Scientist: The target is a DUF3197 domain-containing protein from the Terrabacteria group: MELVGTRGAPRETLADLKDALKGLSFDQAVVTLVTDWQDQRKNARYAVFVRDGSRHILTMDAFGPRFGPEGDDALREMVEWFQARGVTHFYESVFPPSEYSGLFELDGAEATALLVATANPADPLLYIRRGYTSRM

The starting binder is a nanobody: EVQVVESGGGLVQPGGSLRLSCAASGFSLSDSAITLGWYRQAPGNQHERVAIILSDGMTLYPDSVKGRFTISRDNAKNTGYLQMNSLKSEDTAVYYCAAIFILEIDPRYWGQGTQVTVSS

Backbone model:
Amino acid sequence: MELVGTRGAPRETLADLKDALKGLSFDQAVVTLVTDWQDQRKNARYAVFVRDGSRHILTMDAFGPRFGPEGDDALREMVEWFQARGVTHFYESVFPPSEYSGLFELDGAEATALLVATANPADPLLYIRRGYTSRM
Amino acid sequence: EVQVVESGGGLVQPGGSLRLSCAASGFSLSDSAITLGWYRQAPGNQHERVAIILSDGMTLYPDSVKGRFTISRDNAKNTGYLQMNSLKSEDTAVYYCAAIFILEIDPRYWGQGTQVTVSS
Repeated sequence: MELVGTRGAPRETLADLKDALKGLSFDQAVVTLVTDWQDQRKNARYAVFVRDGSRHILTMDAFGPRFGPEGDDALREMVEWFQARGVTHFYESVFPPSEYSGLFELDGAEATALLVATANPADPLLYIRRGYTSRM
Repeated sequence: EVQVVESGGGLVQPGGSLRLSCAASGFSLSDSAITLGWYRQAPGNQHERVAIILSDGMTLYPDSVKGRFTISRDNAKNTGYLQMNSLKSEDTAVYYCAAIFILEIDPRYWGQGTQVTVSS
């Protein structure tokens, strides 16, 4: 498990993620958005977990509306960036807000197993089209 | 061939107990790249995760079953278990075991399920 970025710093974390992903095979990549939302995405925070079978990369929580407009824009930009590179395997792991920070204290094998085991298929349009899910 | 097979389901009264088994073949539960999970599905609902045990023995439960359900494994028998206590009518579902290969792109191998019915 390779941890990347800085908590609450969306632009720095996105840049660090893109740098860490140099050489990744995006057509085999699985992207898991790791979030604490509970039916309401407007205050959610996101980390992203990227794997391609051998590499496991987890960002600190820096994305989403919890971190203001810049955090929300960075989430959208990150998902668009993955799609443009051919990623088709998008997932979402949702944790209670009280348990979310504990994810970053697990060892790499425990974190990987937990994130893989909790992942559900996700529609990337939910992260690109601002306002689409806020009306639900 | 990787397979898991559930057994131990049945009819039980509220407050009762059941122990489900998940027999694994084609792989070893002692493999550090493999996690075991129990899921359930009631009619008209999506699969709900009810228990996970990591290769190091760490467990995870949702609040709906925490304190009532216990996942375990016996590596010598290559078998996982779900002990279900204080059963409620809302626990009625088909229960599935999944072997989760954490290094695979499509990581889950499902059993066929076993019915649990909690009814007075």

How does it sit, numbering each chain sequentially rather than by an antibody scheme?

Colleague: Every structure and outcome here is computed, not measured. The binder's CDR2 lies against a target helix carrying Glu110, Ala113, Leu114 and Ala117. Binder Tyr39 and Arg108 hydrogen-bond to the backbone near that helix's end, while the CDR3 backbone bonds to Arg51 in a target strand.

Scientist: How would M58Y with P107G change the interaction?

Colleague: They are predicted to weaken it. Binder Met58 rests against target Leu106 and Glu110, and binder Pro107 against target Val116. The variant has no reliable pose. Glycine may make CDR3 too flexible, but the trial doesn't separate the mutations.

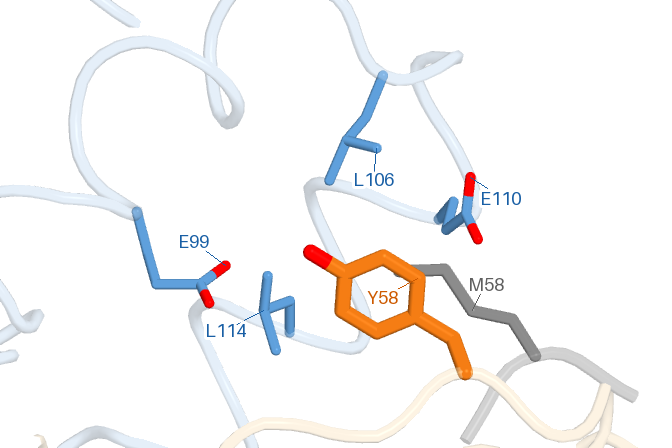
M58Y, with the old side chain gray, the new one orange, and target Glu99, Leu106, Glu110 and Leu114 blue. Here and below, any dashes link polar atoms that lie close in one sampled model; a bond that most other predictions lack is treated as absent in the text.

Scientist: Suppose I introduce T35V, I52A and R108I. What happens to binding?

Colleague: Predicted binding drops sharply. In the baseline, binder Thr35 grazes target Ala113, binder Ile52 covers target Ala117, and binder Arg108 bonds to the helix backbone. The new contacts are uncertain, but alanine offers less packing surface, and an isoleucine side chain cannot hydrogen-bond.

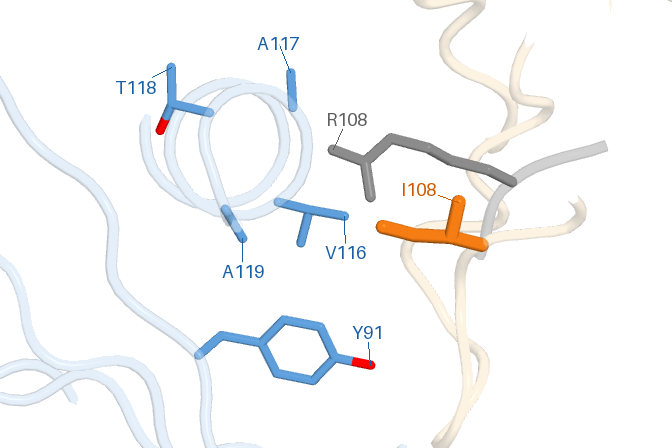
R108I beside target Tyr91 and Val116 through Ala119.

Scientist: Does I105H hurt binding?

Colleague: Yes, it is expected to. Binder Ile105 nestles against target Val30 and Asp52, its backbone bonding to target Arg51. With histidine, the binder can't be placed confidently. A polar ring may suit the valine's nonpolar surface less well.

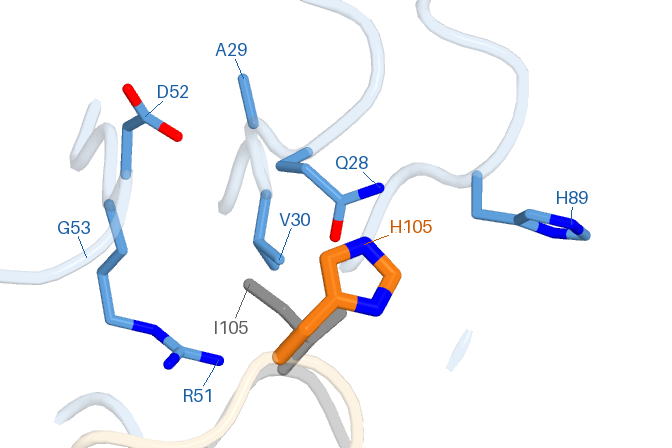
I105H among target Val30, Arg51 and Asp52.

Scientist: Are L60I, I100V and I105R likely to make the binder stickier?

Colleague: No, less sticky by prediction. The original residues touch target Leu114, Ala117 and Val30, respectively. No dependable pose emerges, though reshaping nonpolar contacts while adding a charge beside them could spoil the fit.

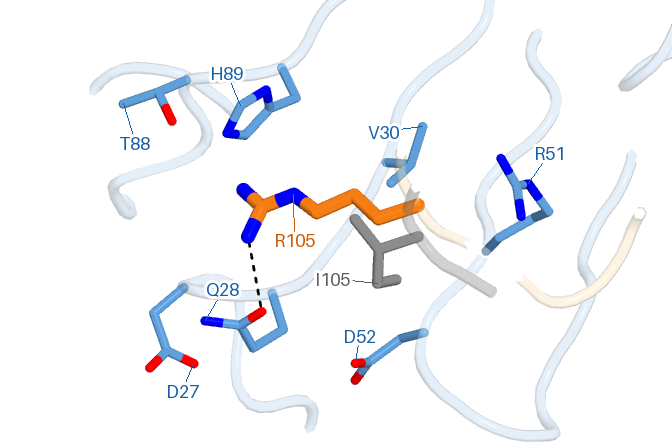
I105R near target Asp27, Val30 and Asp52.

Scientist: Would I105E tighten or loosen the grip?

Colleague: Loosen it, in the model. Glutamate's placement is unresolved, but it would plausibly bring negative charge to where isoleucine meets the target's nonpolar Val30 and acidic Asp52. The starting design remains the baseline.

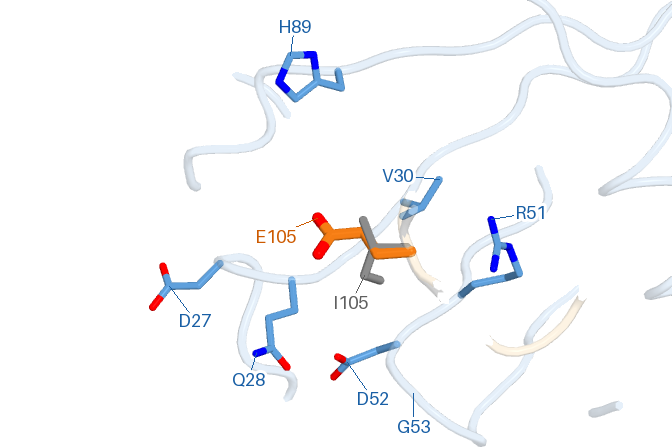
I105E with target Val30, Arg51 and Asp52.

Scientist: How would T35V and L60Y change the interaction?

Colleague: They are predicted to strengthen it, and both join the baseline. Binder Val35 brushes target Ala117 as well as Ala113, and binder Tyr60 keeps leucine's contact with target Leu114. Swapping threonine's hydroxyl for a methyl may suit those alanines, but the contacts change too little to assign credit.

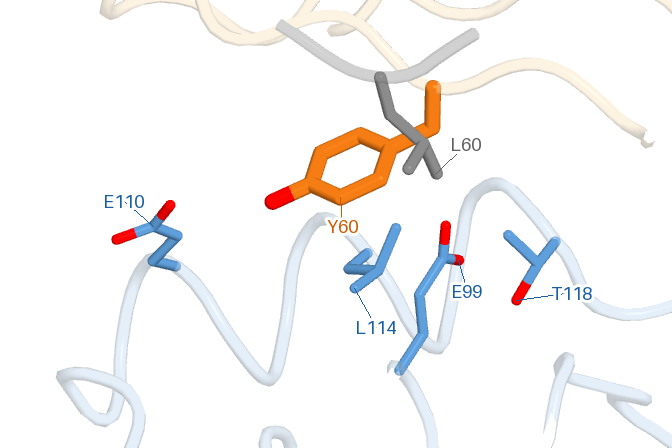
L60Y beside target Glu99, Glu110, Leu114 and Thr118.

Scientist: If I introduce D56S, what happens to binding?

Colleague: Computed binding increases, so the serine is kept. Binder Asp56 sits close to target Glu110, and both are negative. Serine hydrogen-bonds to that glutamate instead, probably helping by relieving the repulsion.

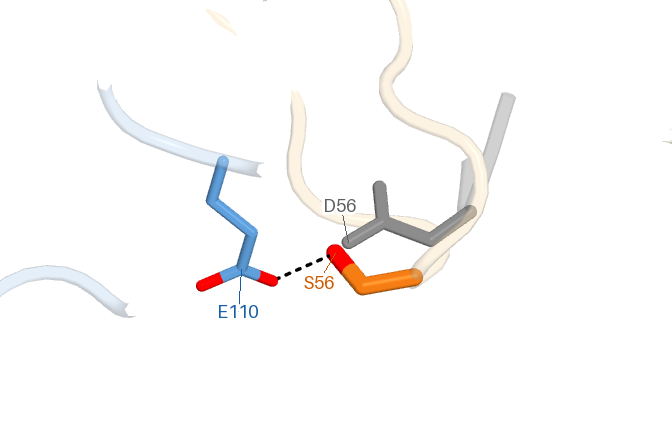
D56S next to target Glu110.

Scientist: Does I105S hurt binding?

Colleague: Yes, predicted binding suffers. Isoleucine's packing against target Val30 and Asp52, and its backbone bond to target Arg51, dwindle to glancing contacts with Val30 and Arg51. Serine seems too small and polar to seat the loop.

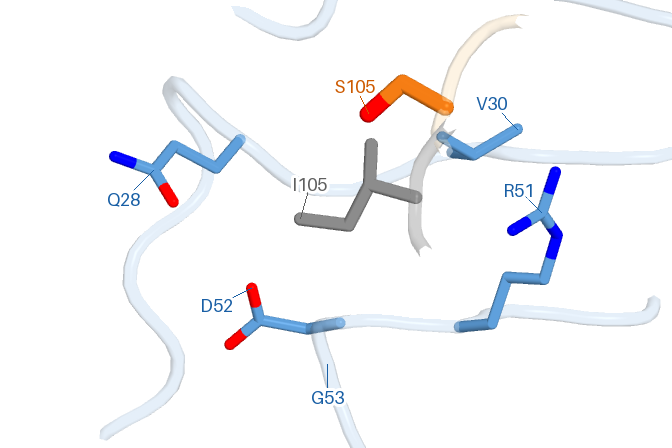
I105S among target Val30, Arg51 and Asp52.

Scientist: Are E104D and R108F likely to make it stickier?

Colleague: No, modelled binding is about the same, and neither is kept. Binder residue 104 bonds to target Arg51 through its backbone, which aspartate preserves. Binder Phe108 gives up arginine's bonds to the backbone of target Val116, Ala117 and Ala119 but leans on Ala117, perhaps compensating.

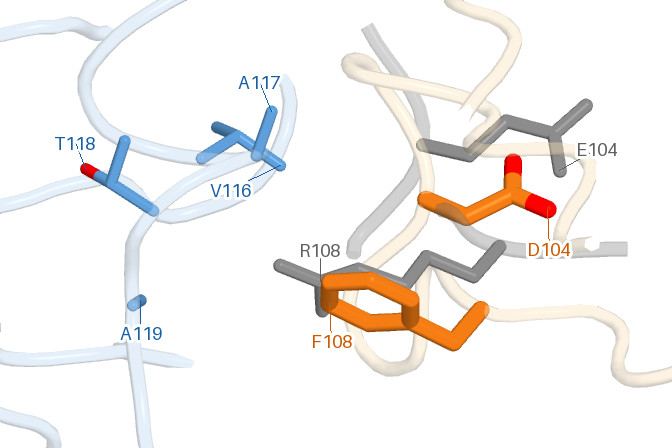
R108F and E104D, with target Val116 through Ala119.

Scientist: Would S56H, I105F and R108V tighten or loosen the grip?

Colleague: They are expected to loosen it. Binder His56 still bonds to target Glu110. Binder Phe105 touches target Gln28, Val30 and His89 but loses the backbone bond to Arg51, and binder Val108 lets go of the helix end. Either loss could matter.

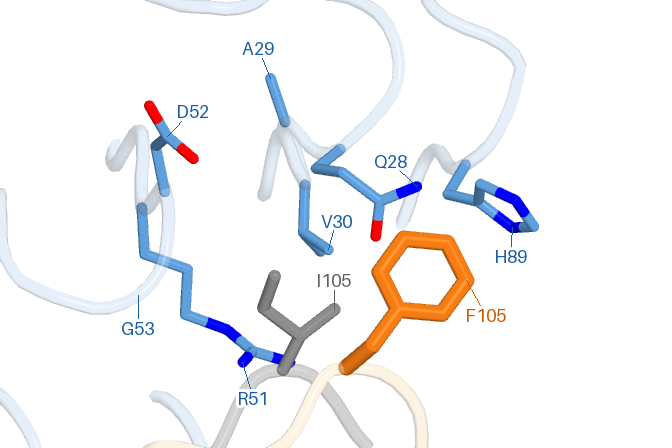
I105F near target Gln28, Val30, Arg51 and His89.

Scientist: How would R108K change the interaction?

Colleague: The prediction shows little change, so the baseline keeps arginine. Lysine retains bonds to the backbone of target Val116 and Ala119, and rests against Ala117 instead of bonding to it. Elsewhere, binder Ser56 loses its bond to target Glu110, and binder Asp63 nears the like-charged target Glu99.

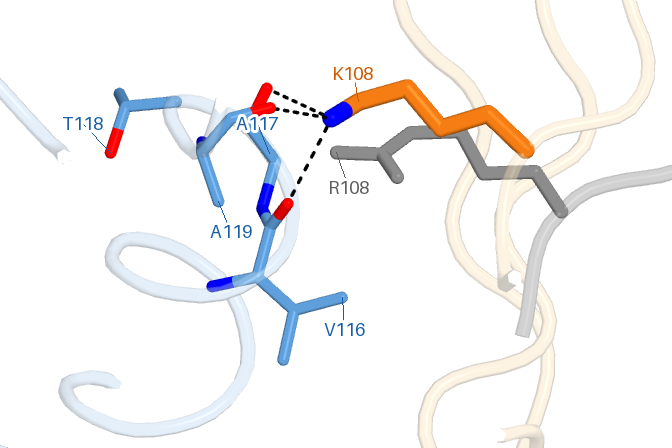
R108K beside target Val116 through Ala119.

Scientist: Say I introduce I102N. What happens to binding?

Colleague: It falls steeply in the prediction, leaving no trustworthy pose. Binder Ile102 lies against target Ala113, and a polar amide is probably a poor partner for that methyl group.

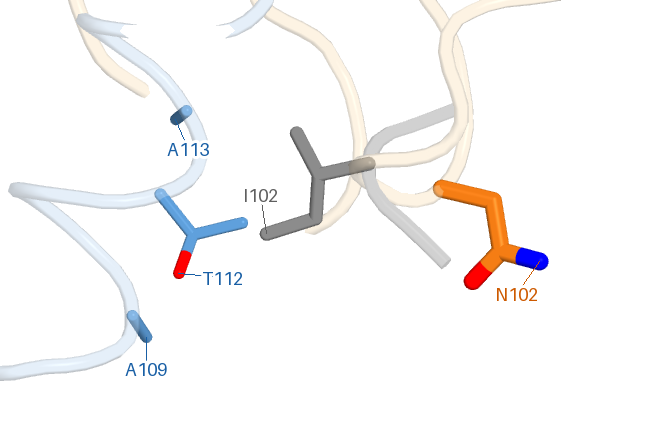
I102N near target Ala109, Thr112 and Ala113.

Scientist: Do S56N, M58Y and Y60N hurt binding?

Colleague: No, they greatly help predicted binding, and all enter the baseline. Binder Asn56 loses serine's bond to target Glu110, but binder Tyr58 settles against that glutamate, which methionine only skims. Binder Asn60 keeps the contact with target Leu114.

Binder Arg49 now also reaches Leu114 and forms a salt bridge with target Glu99, perhaps given room by the smaller residue 60. Meanwhile, binder Ile102 leaves target Ala113, and binder Arg108 loses its bond to target Val116. No single mutation can take the credit.

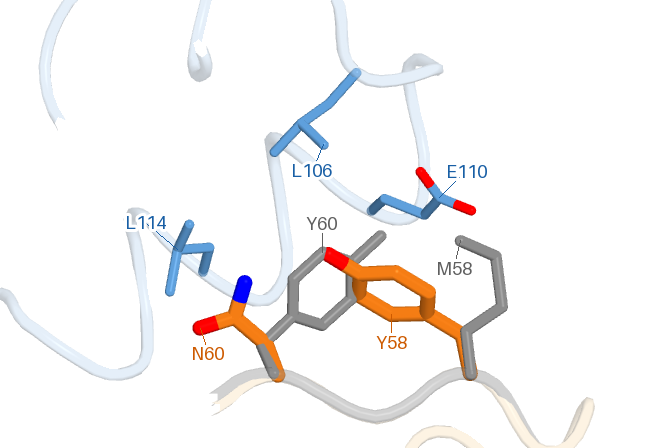
Y60N and M58Y with target Leu106, Glu110 and Leu114, the old binder overlaid on the new pose.

Scientist: Are L54F, L103W and I105V likely to make it stickier?

Colleague: No, far less sticky, as modelled. Binder Phe54 adds target Glu110 to its Ala113 contact, and binder Trp103 presses on target Gly53, Ser54 and His56, a region leucine hardly reaches. But binder Val105 loses target His89 and the backbone bond to Tyr91. Binder Val35 and Asn60 lose their helix packing, and binder Ile102 its backbone bond to target Arg51. The added bulk, the shorter residue 105, or both may unseat the interface.

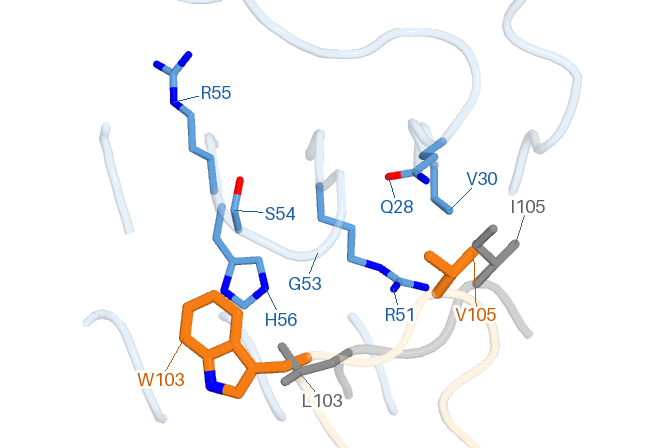
I105V and L103W among target Val30, Arg51, Gly53, Ser54 and His56.

Scientist: Would N60Y with I100L tighten or loosen the grip?

Colleague: The computed grip loosens greatly. Binder residue 60 still touches target Leu114, and binder residue 100 adds target Val116 to Ala117, but the pose shifts. Some earlier CDR3 contacts return, while binder Arg49 loses target Glu99 and Leu114, and binder Ile102 its bond to target Arg51. That fits tyrosine crowding Arg49, though I100L may contribute.

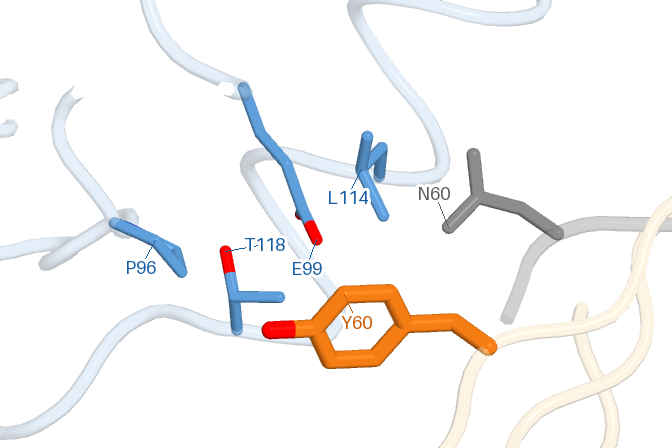
N60Y near target Pro96, Glu99, Leu114 and Thr118.

Scientist: How would R108K change the interaction on this baseline?

Colleague: It is predicted to strengthen it, and lysine is kept. Both side chains bond to the backbone of target Ala117 and Ala119. Lysine drops a bond to target Asn120 and adds packing against Ala117. Since the same mutation is neutral on the earlier baseline, its value seems to depend on its surroundings. The contacts don't fully explain the gain.

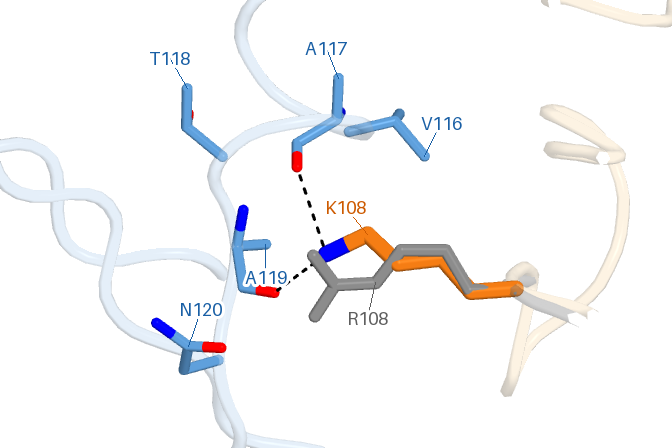
R108K beside target Val116 through Asn120.

Scientist: Which design ranks best overall?

Colleague: That one, which is predicted to bind far better than the start and differs from it by T35V, D56N, M58Y, L60N and R108K: EVQVVESGGGLVQPGGSLRLSCAASGFSLSDSAIVLGWYRQAPGNQHERVAIILSNGYTNYPDSVKGRFTISRDNAKNTGYLQMNSLKSEDTAVYYCAAIFILEIDPKYWGQGTQVTVSS

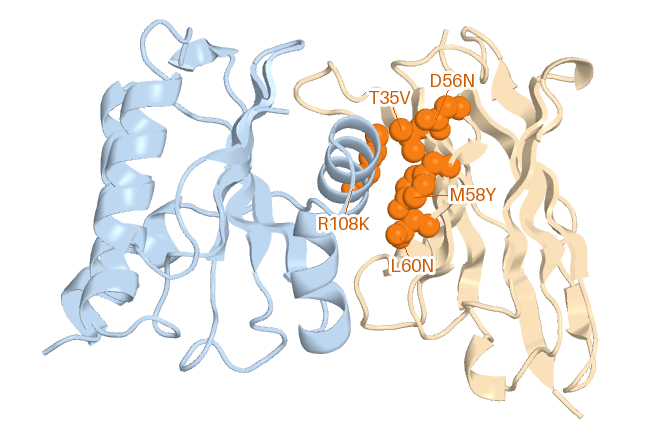
The final complex, with the target pale blue, the binder pale orange and side chains that differ from the start as orange spheres.

Scientist: So what does this target want from a binder?

Colleague: The predictions favor nonpolar cover over target Ala113, Leu114, Val116 and Ala117, supplied by binder Val35, Ile52, Leu54, Ile100, Ile102 and Pro107. They favor hydrogen-bond donors at the helix end, here binder Tyr39 and Lys108, and CDR3 backbone bonds to target Arg51 and Tyr91, with binder Ile105 seated on target Val30.

Around the target's acidic residues, they favor the binder combination of uncharged Asn56, aromatic Tyr58 and compact Asn60, with Arg49 reaching target Glu99. They argue against negative charge at binder position 56, polar replacements for Ile102 or Ile105, and bulk that adds local contact at the expense of the backbone bonds or the salt bridge.